Fitting an antibody to a patch of mixed charge on a DUF2249 domain

The target is a DUF2249 domain-containing protein from the Terrabacteria group, and the patch facing the antibody poses a mixed chemical problem. Nonpolar side chains (M29, I35, P58, L59, A65) sit among basic ones (R31, K57) and acidic ones (D53, D55, E66), with H32, H54, Y61 and Q62 between them. A binder has to bury the greasy parts without stranding a charge. The structures here are predicted, and the changes in binding are a computational model's estimates from those predicted interfaces, not measurements. Residues are numbered sequentially along each chain.

Target sequence: MSENTQTANSSQTASAPVETLDVRTIVPMNRHTLIFQTFDALSNGAAFELVNDHDPKPLYYQFAAEMPGAFTWDYIERGPAVWRVRIGKPTKATLETESGKVG

Starting antibody, heavy chain then light chain: VH: EVQLVQSGAEVKKPGESLNISCKASGYNFSSSIMAWVRQLPGKGLEWMGIIYVSAGVARYSPSFQGQVTISADKSISTAYLQWRSLKASDSAVYYCARADGLDWSLDLWGRGTLVTVSS VL: QSVLTQPPSVSGAPGQRVTISCAGSSSKIEEGIYFYWYQQLPGTAPKLLIYGNSNRPSGVPDRFSGSKSGTSASLAITGLQAEDEADYYCQSDDFSVEPRIVFGTGTKVTVL

The two are predicted to dock like this:
């Protein structure tokens, strides 16, 4: 009877596990700064959800060009009216796993 | 206040090099994407390429791959379009435009740089 | 070869409605395709008029409207005014391919 007790909330202090950033209501010139500030503030293994009115694929290409291997990208909702993408930082364990410990 | 200021008109001869500039102000240039667009006299718009400014990574339209170099200097908020050797067929207006990072819309344009290449 | 074909010109009297078509040629570009429109007044840089098929940036009058049907897009101008005399370009992108920015052939709007 090994129950799951690791969900104890003794460490929830300052940051929510998943923040939602809805850029549909933000003037275009401020979107990039806010998106990258939100991403930079993430702890390893954390993520936020970007909400947009179309597929933000150009942003994916920007992350891929600028931070290869240093971000995660998961579609949560694929339109047509609302596009939601979970964007995060990889965990340290994920990076160590790919360093060739065991084939 | 948010604007792109392009370098002035150029009159060049075939075979000469050229570097035209586009200076951004009023927004975060370092995290942005800049596009270059050519307009031949009396013709339509042609996308030439983009640069992801933060990483200095350029991507080119197939028609312009190997024909021009796109670069940026973050310290002075300036993007560049460069030729090593101009041809008469390069005579055109060249625009810089900010590409929206959430789509490929070009939401802010410079006024254009007229390049005339003739002997 | 993705080509966005527009009529070379359209015309209308003041107060009338004109439409400009923008036609893609490949069924593979139907998915995830968004259309954008630009206005280029004589002697000036292009200006973004419509993005994401039908959205207007701040400052663009609601007499400009965009729509999409399959691989085609349309720009409508109602209440045509003399200041609308310009060249209009559509743009398409295919979000599945980086970078895929294609401009249409351009349409000159003449106000009679």
């Amino acid at each position: 009877m090994s129950e799951n007790t690791q969900t104890a909330n003794s460490s929830q202090t300052a940051s929510a596990p998943v923040e939602t950033l809805d850029v549909r209501t933000i003037v275009p010139m401020n979107r990039h700064t806010l998106i990258f500030q939100t991403f930079d503030a993430l702890s390893n293994g954390a993520a936020f959800e970007l909400v947009n009115d179309h597929d933000p694929k150009p942003l994916y290409y920007q992350f891929a060009a600028e931070m290869p291997g240093a971000f995660t990208w998961d579609y949560i909702e694929r339109g047509p009216a609302v596009w939601r993408v979970r964007i995060g930082k990889p965990t340290k364990a994920t990076l160590e796993t790919e360093s060739g410990k065991v084939g | 206040e948010v604007q792109l200021v392009q370098s002035g008109a150029e009159v060049k001869k075939p075979g000469e090099s050229l570097n035209i500039s586009c200076k951004a102000s009023g927004y975060n240039f370092s995290s942005s994407i800049m596009a270059w667009v050519r307009q031949l006299p009396g013709k339509g718009l042609e996308w030439m390429g983009i640069i992801y400014v933060s990483a200095g990574v350029a991507r080119y339209s197939p028609s312009f791959q190997g024909q021009v170099t796109i670069s940026a200097d973050k310290s002075i908020s300036t993007a560049y379009l460069q030729w090593r050797s101009l041809k008469a067929s390069d005579s055109a207006v060249y625009y810089c435009a900010r590409a929206d990072g959430l789509d490929w819309s070009l939401d802010l344009w410079g006024r254009g740089t007229l390049v005339t290449v003739s002997s | 070869q993705s080509v966005l074909t527009q009529p070379p010109s359209v015309s209308g009297a003041p107060g009338q409605r004109v439409t400009i078509s923008c036609a893609g040629s490949s069924s593979k570009i139907e998915e995830g395709i968004y259309f954008y429109w630009y206005q280029q007044l004589p002697g000036t840089a292009p200006k973004l008029l419509i993005y994401g098929n039908s959205n207007r940036p701040s400052g663009v009058p609601d007499r400009f409207s965009g729509s999409k049907s399959g691989t085609s897009a349309s720009l409508a101008i109602t209440g045509l005014q003399a200041e609308d005399e310009a060249d209009y370009y559509c743009q398409s992108d295919d979000f599945s391919v980086e970078p895929r920015i294609v401009f249409g052939t351009g349409t000159k709007v003449t106000v009679l």

In this starting model, heavy-chain L102 reaches target R31, I35 and L59, while heavy-chain Y52, S54 and A55 lie along target Y61 to E66. Light-chain Y34 and F95 cover target H54 and the D55 to P58 stretch. This is the first parent sequence.

1. What happens when heavy-chain S31->T adds a methyl group in the first heavy-chain loop, and light-chain N55->H puts a ring near target D53? The mutant is about as likely to bind as the parent sequence, by the model, so the parent stays. S31 bonds to target Q62 through its backbone, and T31 keeps that bond. Position 55 makes only slight contact with D53 before and after. The likely reason for the level result is that neither mutation disturbs a main contact.

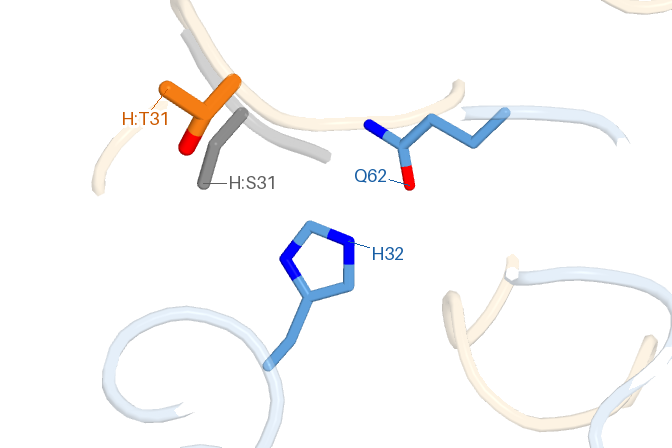
Heavy-chain S31->T with target H32 and Q62; the old side chain is gray, the new one orange and the target's residues blue. Dashes in these pictures mark polar contacts in a single prediction; the description keeps to bonds found in a majority of the models.

2. Can two conservative mutations, heavy-chain I33->L and heavy-chain D100->E, improve the fit? By the model, this mutant is less likely to bind, and the parent sequence is kept. L33 still rests against target Q62, as I33 does. D100 lies lightly near target P28 and R31, whereas the longer E100 settles against M29. One possible reason is that an acid suits the neighborhood of basic R31 better than the surface of nonpolar M29, but the pair does not show which mutation costs more.

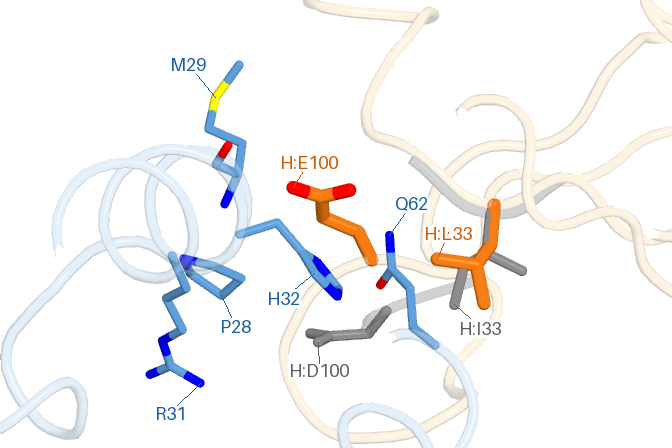
Heavy-chain I33->L and D100->E with target P28, M29, R31, H32 and Q62.

3. Heavy-chain S54 lies against target E66. What if it becomes an acid, S54->D, while light-chain S96->A removes a hydroxyl near target Y61? The model rates this mutant as likely to bind as its parent, which remains in place. D54 brings a negative charge close to the negative E66, an unfavorable pairing on paper, while A96 keeps the same faint contact with Y61. The contacts do not explain why the like charges carry no visible penalty.

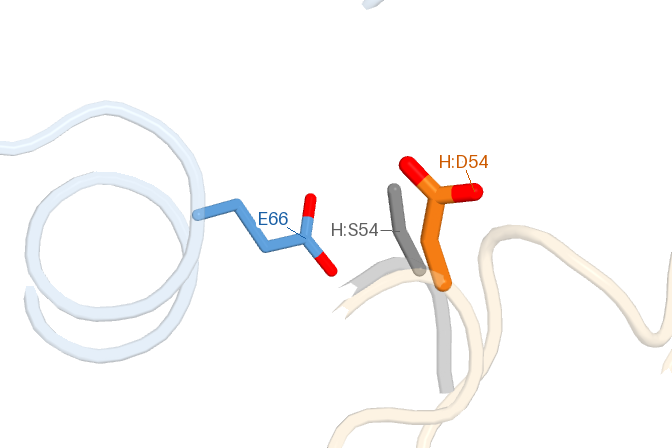
Heavy-chain S54->D with target E66.

4. How much do two large nonpolar side chains matter? Heavy-chain L102->V trims one, and light-chain F95->K replaces the other with a charged chain. The mutant is less likely to bind, by the model, and is not carried forward. V102 keeps R31 but loses I35, L59 and the backbone bond to H54. K95 gives up its hold on D55, K57 and P58, along with its backbone bond to Y61. New contacts appear, including a salt bridge from heavy-chain D103 to target R31, yet the lost nonpolar contact probably outweighs them.

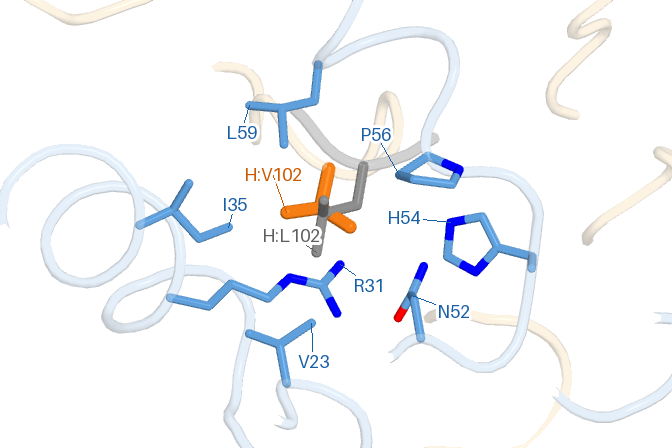
Heavy-chain L102->V with target V23, R31, I35, N52, H54, P56 and L59.

5. Would glutamine serve better than tyrosine at two light-chain positions, Y34->Q and Y51->Q? By the model, this mutant is more likely to bind, and both mutations enter the parent sequence. Y34 lies against target H54; Q34 does the same and adds a hydrogen bond to it. Position 51 has no steady target contact in either form. A polar side chain matched to a polar histidine is a plausible reason, though the two mutations are never separated.

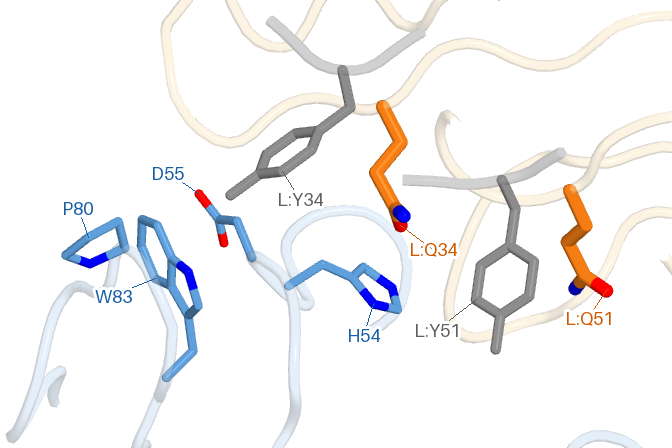
Light-chain Y34->Q and Y51->Q with target H54, D55, P80 and W83.

6. Is there room for more bulk in the heavy chain, with I33->F beside target Q62 and S54->T beside target E66? The model finds this mutant far less likely to bind, so the parent sequence is unchanged. The prediction no longer settles on a reliable arrangement of the two proteins, so there are no new contacts to interpret. Phenylalanine's larger ring may be too big for position 33, but with two mutations together that remains a guess.

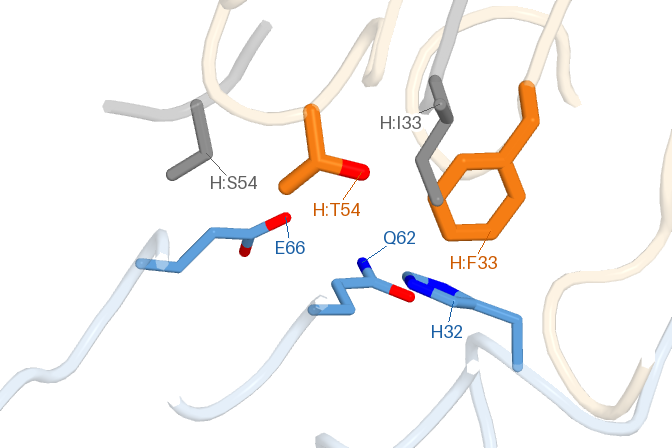
Heavy-chain I33->F and S54->T with target H32, Q62 and E66.

7. Heavy-chain G101 and L102 sit side by side at the center of the interface. What follows from G101->E with L102->P? This mutant is less likely to bind, by the model, and the parent sequence stands. E101 gains contact with target H32 and a hydrogen bond to H32 and Q62, but the backbone-to-backbone bond between G101 and target L59 is gone. P102 still touches R31 and L59 while losing I35 and the backbone bond to H54. The new polar contacts probably do not repay those losses.

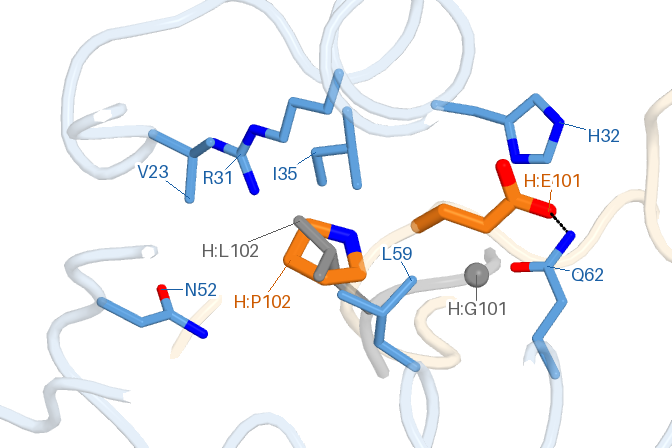
Heavy-chain G101->E and L102->P with target V23, R31, H32, I35, N52, L59 and Q62.

8. Could heavy-chain S54->K, a basic side chain beside target E66, work together with light-chain F95->L, a smaller nonpolar one over target P58? The answer is a mutant more likely to bind, by the model, and both mutations join the parent sequence. K54 stays against E66. L95 keeps all of F95's contacts with D55, K57 and P58, and its backbone bond to Y61. Opposite charges at K54 and E66 offer a reasonable explanation, but the pair leaves the credit shared.

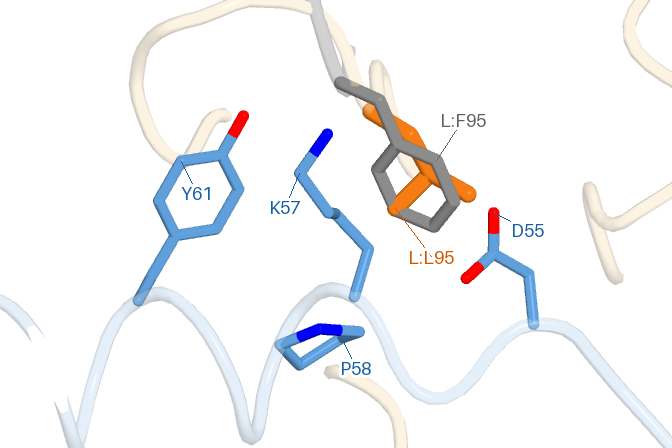
Light-chain F95->L with target D55, K57, P58 and Y61.

9. Does position 54 need lysine's charge, or would an aromatic ring do? Heavy-chain K54->Y tests this alongside light-chain V97->D, which places an acid near target Y61. The mutant comes out less likely to bind, by the model, and K54 and V97 remain. Y54 still lies against E66, and D97 touches Y61 as lightly as V97 does, but light-chain L95 loses target P58. Losing the positive charge beside E66 may contribute, though V97->D could equally be responsible.

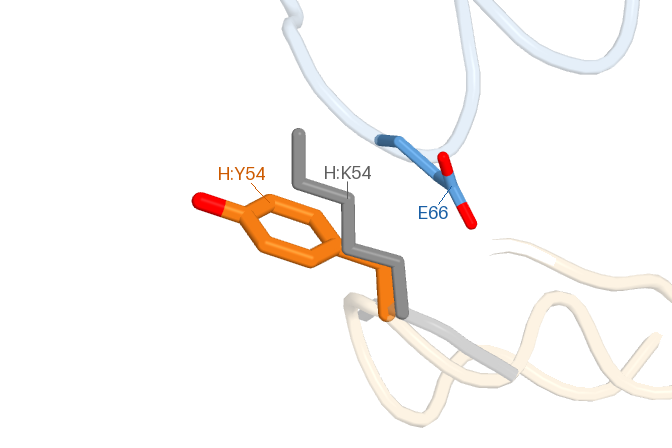
Heavy-chain K54->Y with target E66.

10. What does a single methyl group do in the first light-chain loop, in G32->A? Hardly anything: by the model, the mutant and the parent sequence are equally likely to bind, and G32 stays. G32 lies at the margin of target H54, D55 and W83, and A32 has no steady contact. Light-chain L95 also lets go of D55. These are probably minor contacts in this parent.

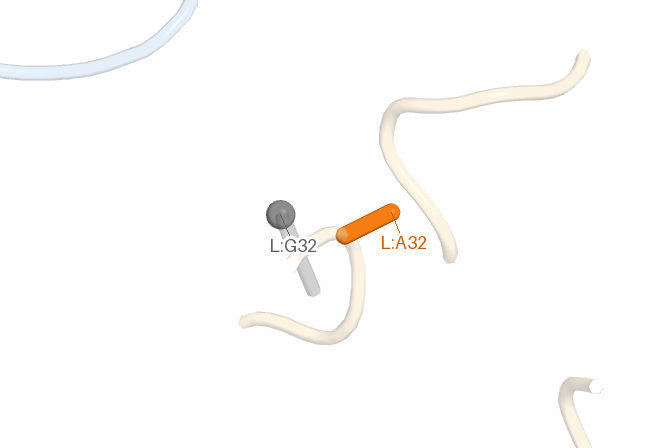
Light-chain G32->A, with the old binder laid onto the new pose; no target residue is close enough to be drawn.

11. Can a basic side chain replace the glycine at the center, heavy-chain G101->K, if S31->N changes the neighboring loop as well? By the model, the mutant is far less likely to bind and is set aside. K101 reaches target H32 and Q62 but forfeits the backbone bond with L59, and N31 loses the backbone bond to Q62. A new backbone bond between light-chain G32 and target D55 does not make up for this. The loss of two backbone bonds is the likeliest reason.

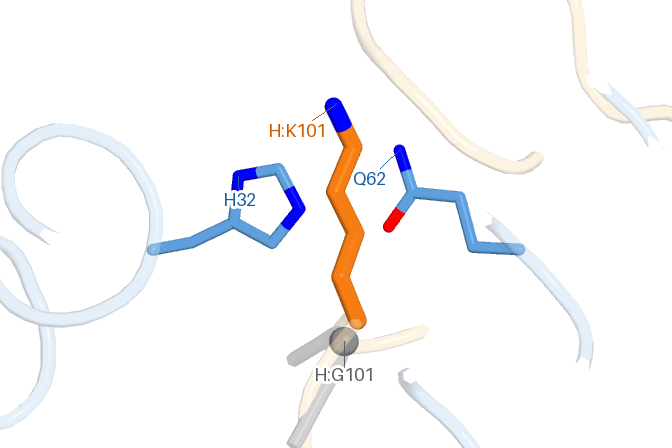
Heavy-chain G101->K with target H32 and Q62.

12. How does heavy-chain I33->L fare alone? This mutant is about as likely to bind as the parent sequence, by the model, and I33 is retained. L33 keeps target Q62. Heavy-chain L102 gains P56 and light-chain G32 gains a backbone bond with D55, while heavy-chain S31 loses its backbone bond to Q62. Isoleucine and leucine are similar in size and polarity, which probably explains the tie.

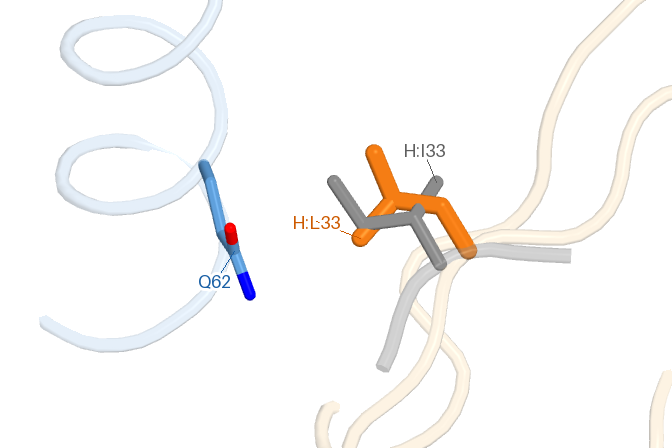
Heavy-chain I33->L with target Q62.

13. What if heavy-chain W104->L gives up an aromatic ring over target P58 while light-chain Q34->R adds a positive charge near target D53? The model sees no real difference in likelihood of binding, and the parent sequence continues. L104 still covers P58. R34 keeps its contact and hydrogen bond with H54 and adds a salt bridge with D53, while light-chain L95 loses D55. A gain at one position may be hiding a cost at the other, but the pair cannot show it.

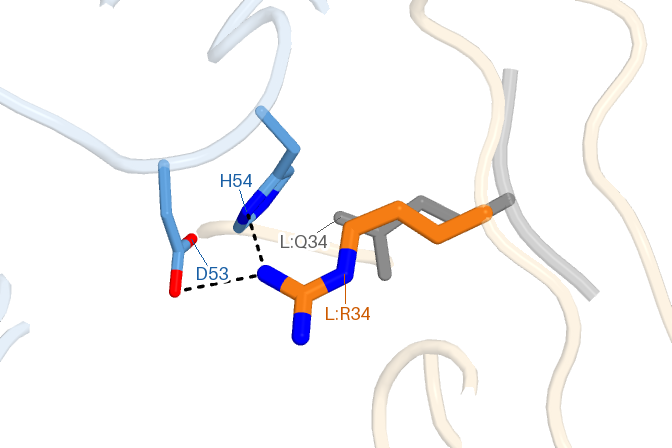
Light-chain Q34->R with target D53 and H54.

14. Would larger side chains fill the center better, with heavy-chain G101->Q and L102->F? The mutant is less likely to bind, by the model, so G101 and L102 remain. Q101 gains H32 and Q62 but loses the backbone bond with L59. F102 covers R31, I35, H54 and L59, yet its backbone bond to H54 disappears, as do the contacts of heavy-chain S31 and I33 with Q62. The added bulk probably displaces neighbors that were already well placed.

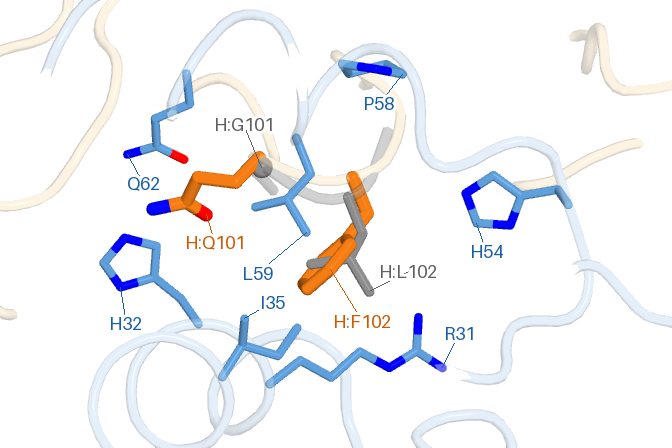
Heavy-chain G101->Q and L102->F with target R31, H32, I35, H54, P58, L59 and Q62.

15. Does heavy-chain S31->N behave differently when paired with light-chain L95->Y? Here the mutant is about as likely to bind as its parent, by the model, and neither mutation is adopted. N31 keeps the backbone bond to target Q62. Y95, however, has no steady contact, giving up D55, K57, P58 and the backbone bond to Y61. The contacts do not explain how so large a loss leaves the prediction level.

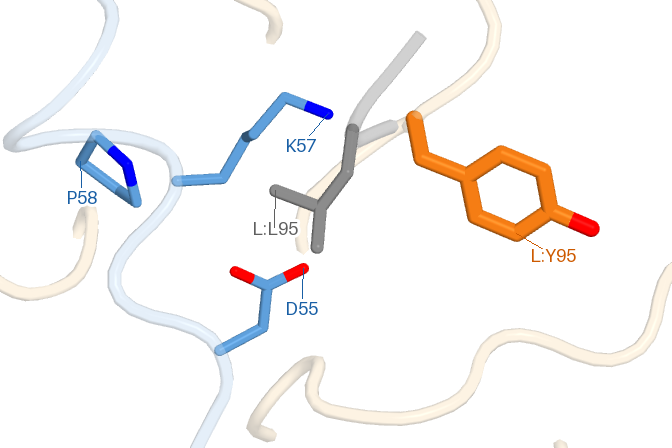
Light-chain L95->Y with target D55, K57 and P58.

16. Does the length of an acid matter at the edge of the site, in light-chain E31->D? By the model, the change makes no clear difference to the likelihood of binding, and E31 stays. E31 only grazes target P80 and W83, and the shorter D31 has no steady contact. So slight a contact probably has little to lose.

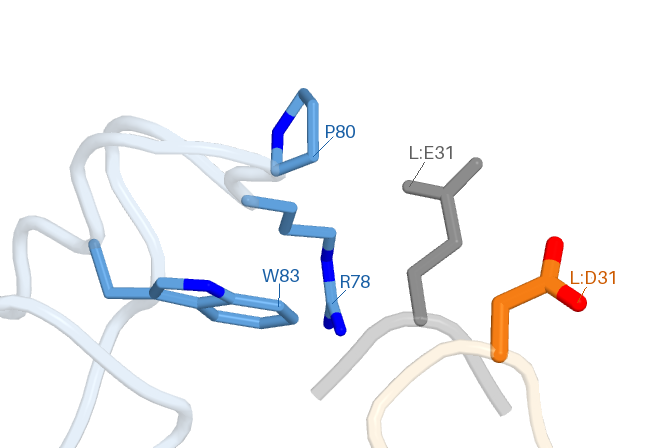
Light-chain E31->D with target R78, P80 and W83.

17. Light-chain D93 has no steady target contact. What if it becomes nonpolar, D93->L? The model judges this mutant more likely to bind, and L93 enters the parent sequence. L93 makes slight contact with target P58. Elsewhere, heavy-chain L102 gains H54 and P56, and light-chain G32 gains a backbone bond with D55, while heavy-chain S31 and L102 lose their backbone bonds to Q62 and H54. A nonpolar side chain suits the proline better than a charged one, which may be part of the reason.

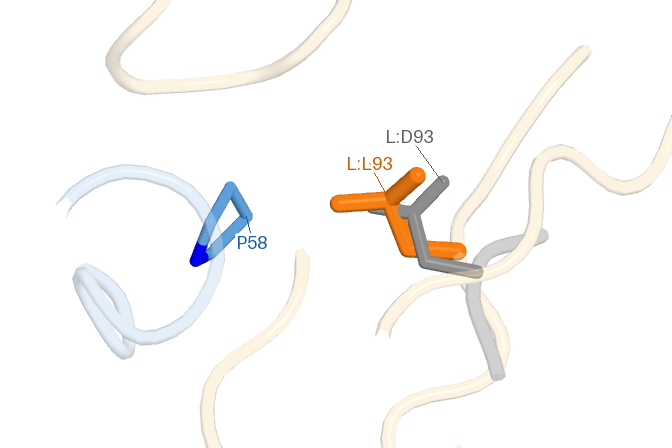
Light-chain D93->L with target P58.

The last parent sequence is the overall best, and the model rates it far more likely to bind than the starting antibody. It carries heavy-chain S54->K and light-chain Y34->Q, Y51->Q, D93->L and F95->L.

Final antibody, heavy chain then light chain: VH: EVQLVQSGAEVKKPGESLNISCKASGYNFSSSIMAWVRQLPGKGLEWMGIIYVKAGVARYSPSFQGQVTISADKSISTAYLQWRSLKASDSAVYYCARADGLDWSLDLWGRGTLVTVSS VL: QSVLTQPPSVSGAPGQRVTISCAGSSSKIEEGIQFYWYQQLPGTAPKLLIQGNSNRPSGVPDRFSGSKSGTSASLAITGLQAEDEADYYCQSLDLSVEPRIVFGTGTKVTVL

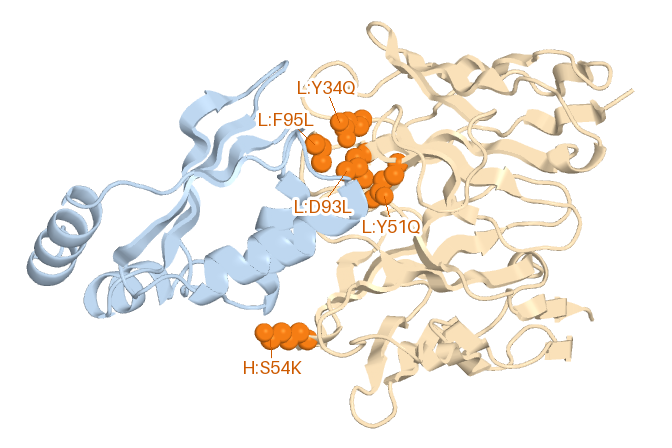
The whole final complex, with the target pale blue, the binder pale orange and the side chains that differ from the start shown as orange spheres.

What does this target want from a binder? The predictions favor a compact heavy-chain center. G101 bonds backbone to backbone with target L59, and glutamate, lysine and glutamine there all lose that bond in less favored mutants. Beside it, L102 covers R31, I35, H54, P56 and L59; valine, proline and phenylalanine all appear in losing mutants. Each of these mutants carries a second mutation, so the advice to keep both residues is strong but not proven position by position.

At heavy-chain 33, isoleucine or leucine suits target Q62, while phenylalanine is a risk. At heavy-chain 54, lysine is the favored partner for E66, although aspartate is tolerated in the starting antibody; threonine and tyrosine appear only in losing pairs.

On the light chain, a polar residue at 34 suits H54, with glutamine carried forward and arginine no better. Leucine at 95 covers D55, K57 and P58; lysine there is best avoided, while tyrosine's level result remains unexplained. Leucine at 93 has the clearest support, since it is tested alone. The edge positions 31 and 32 tolerate small changes, so effort is better spent on the center and on matching charge and polarity around it.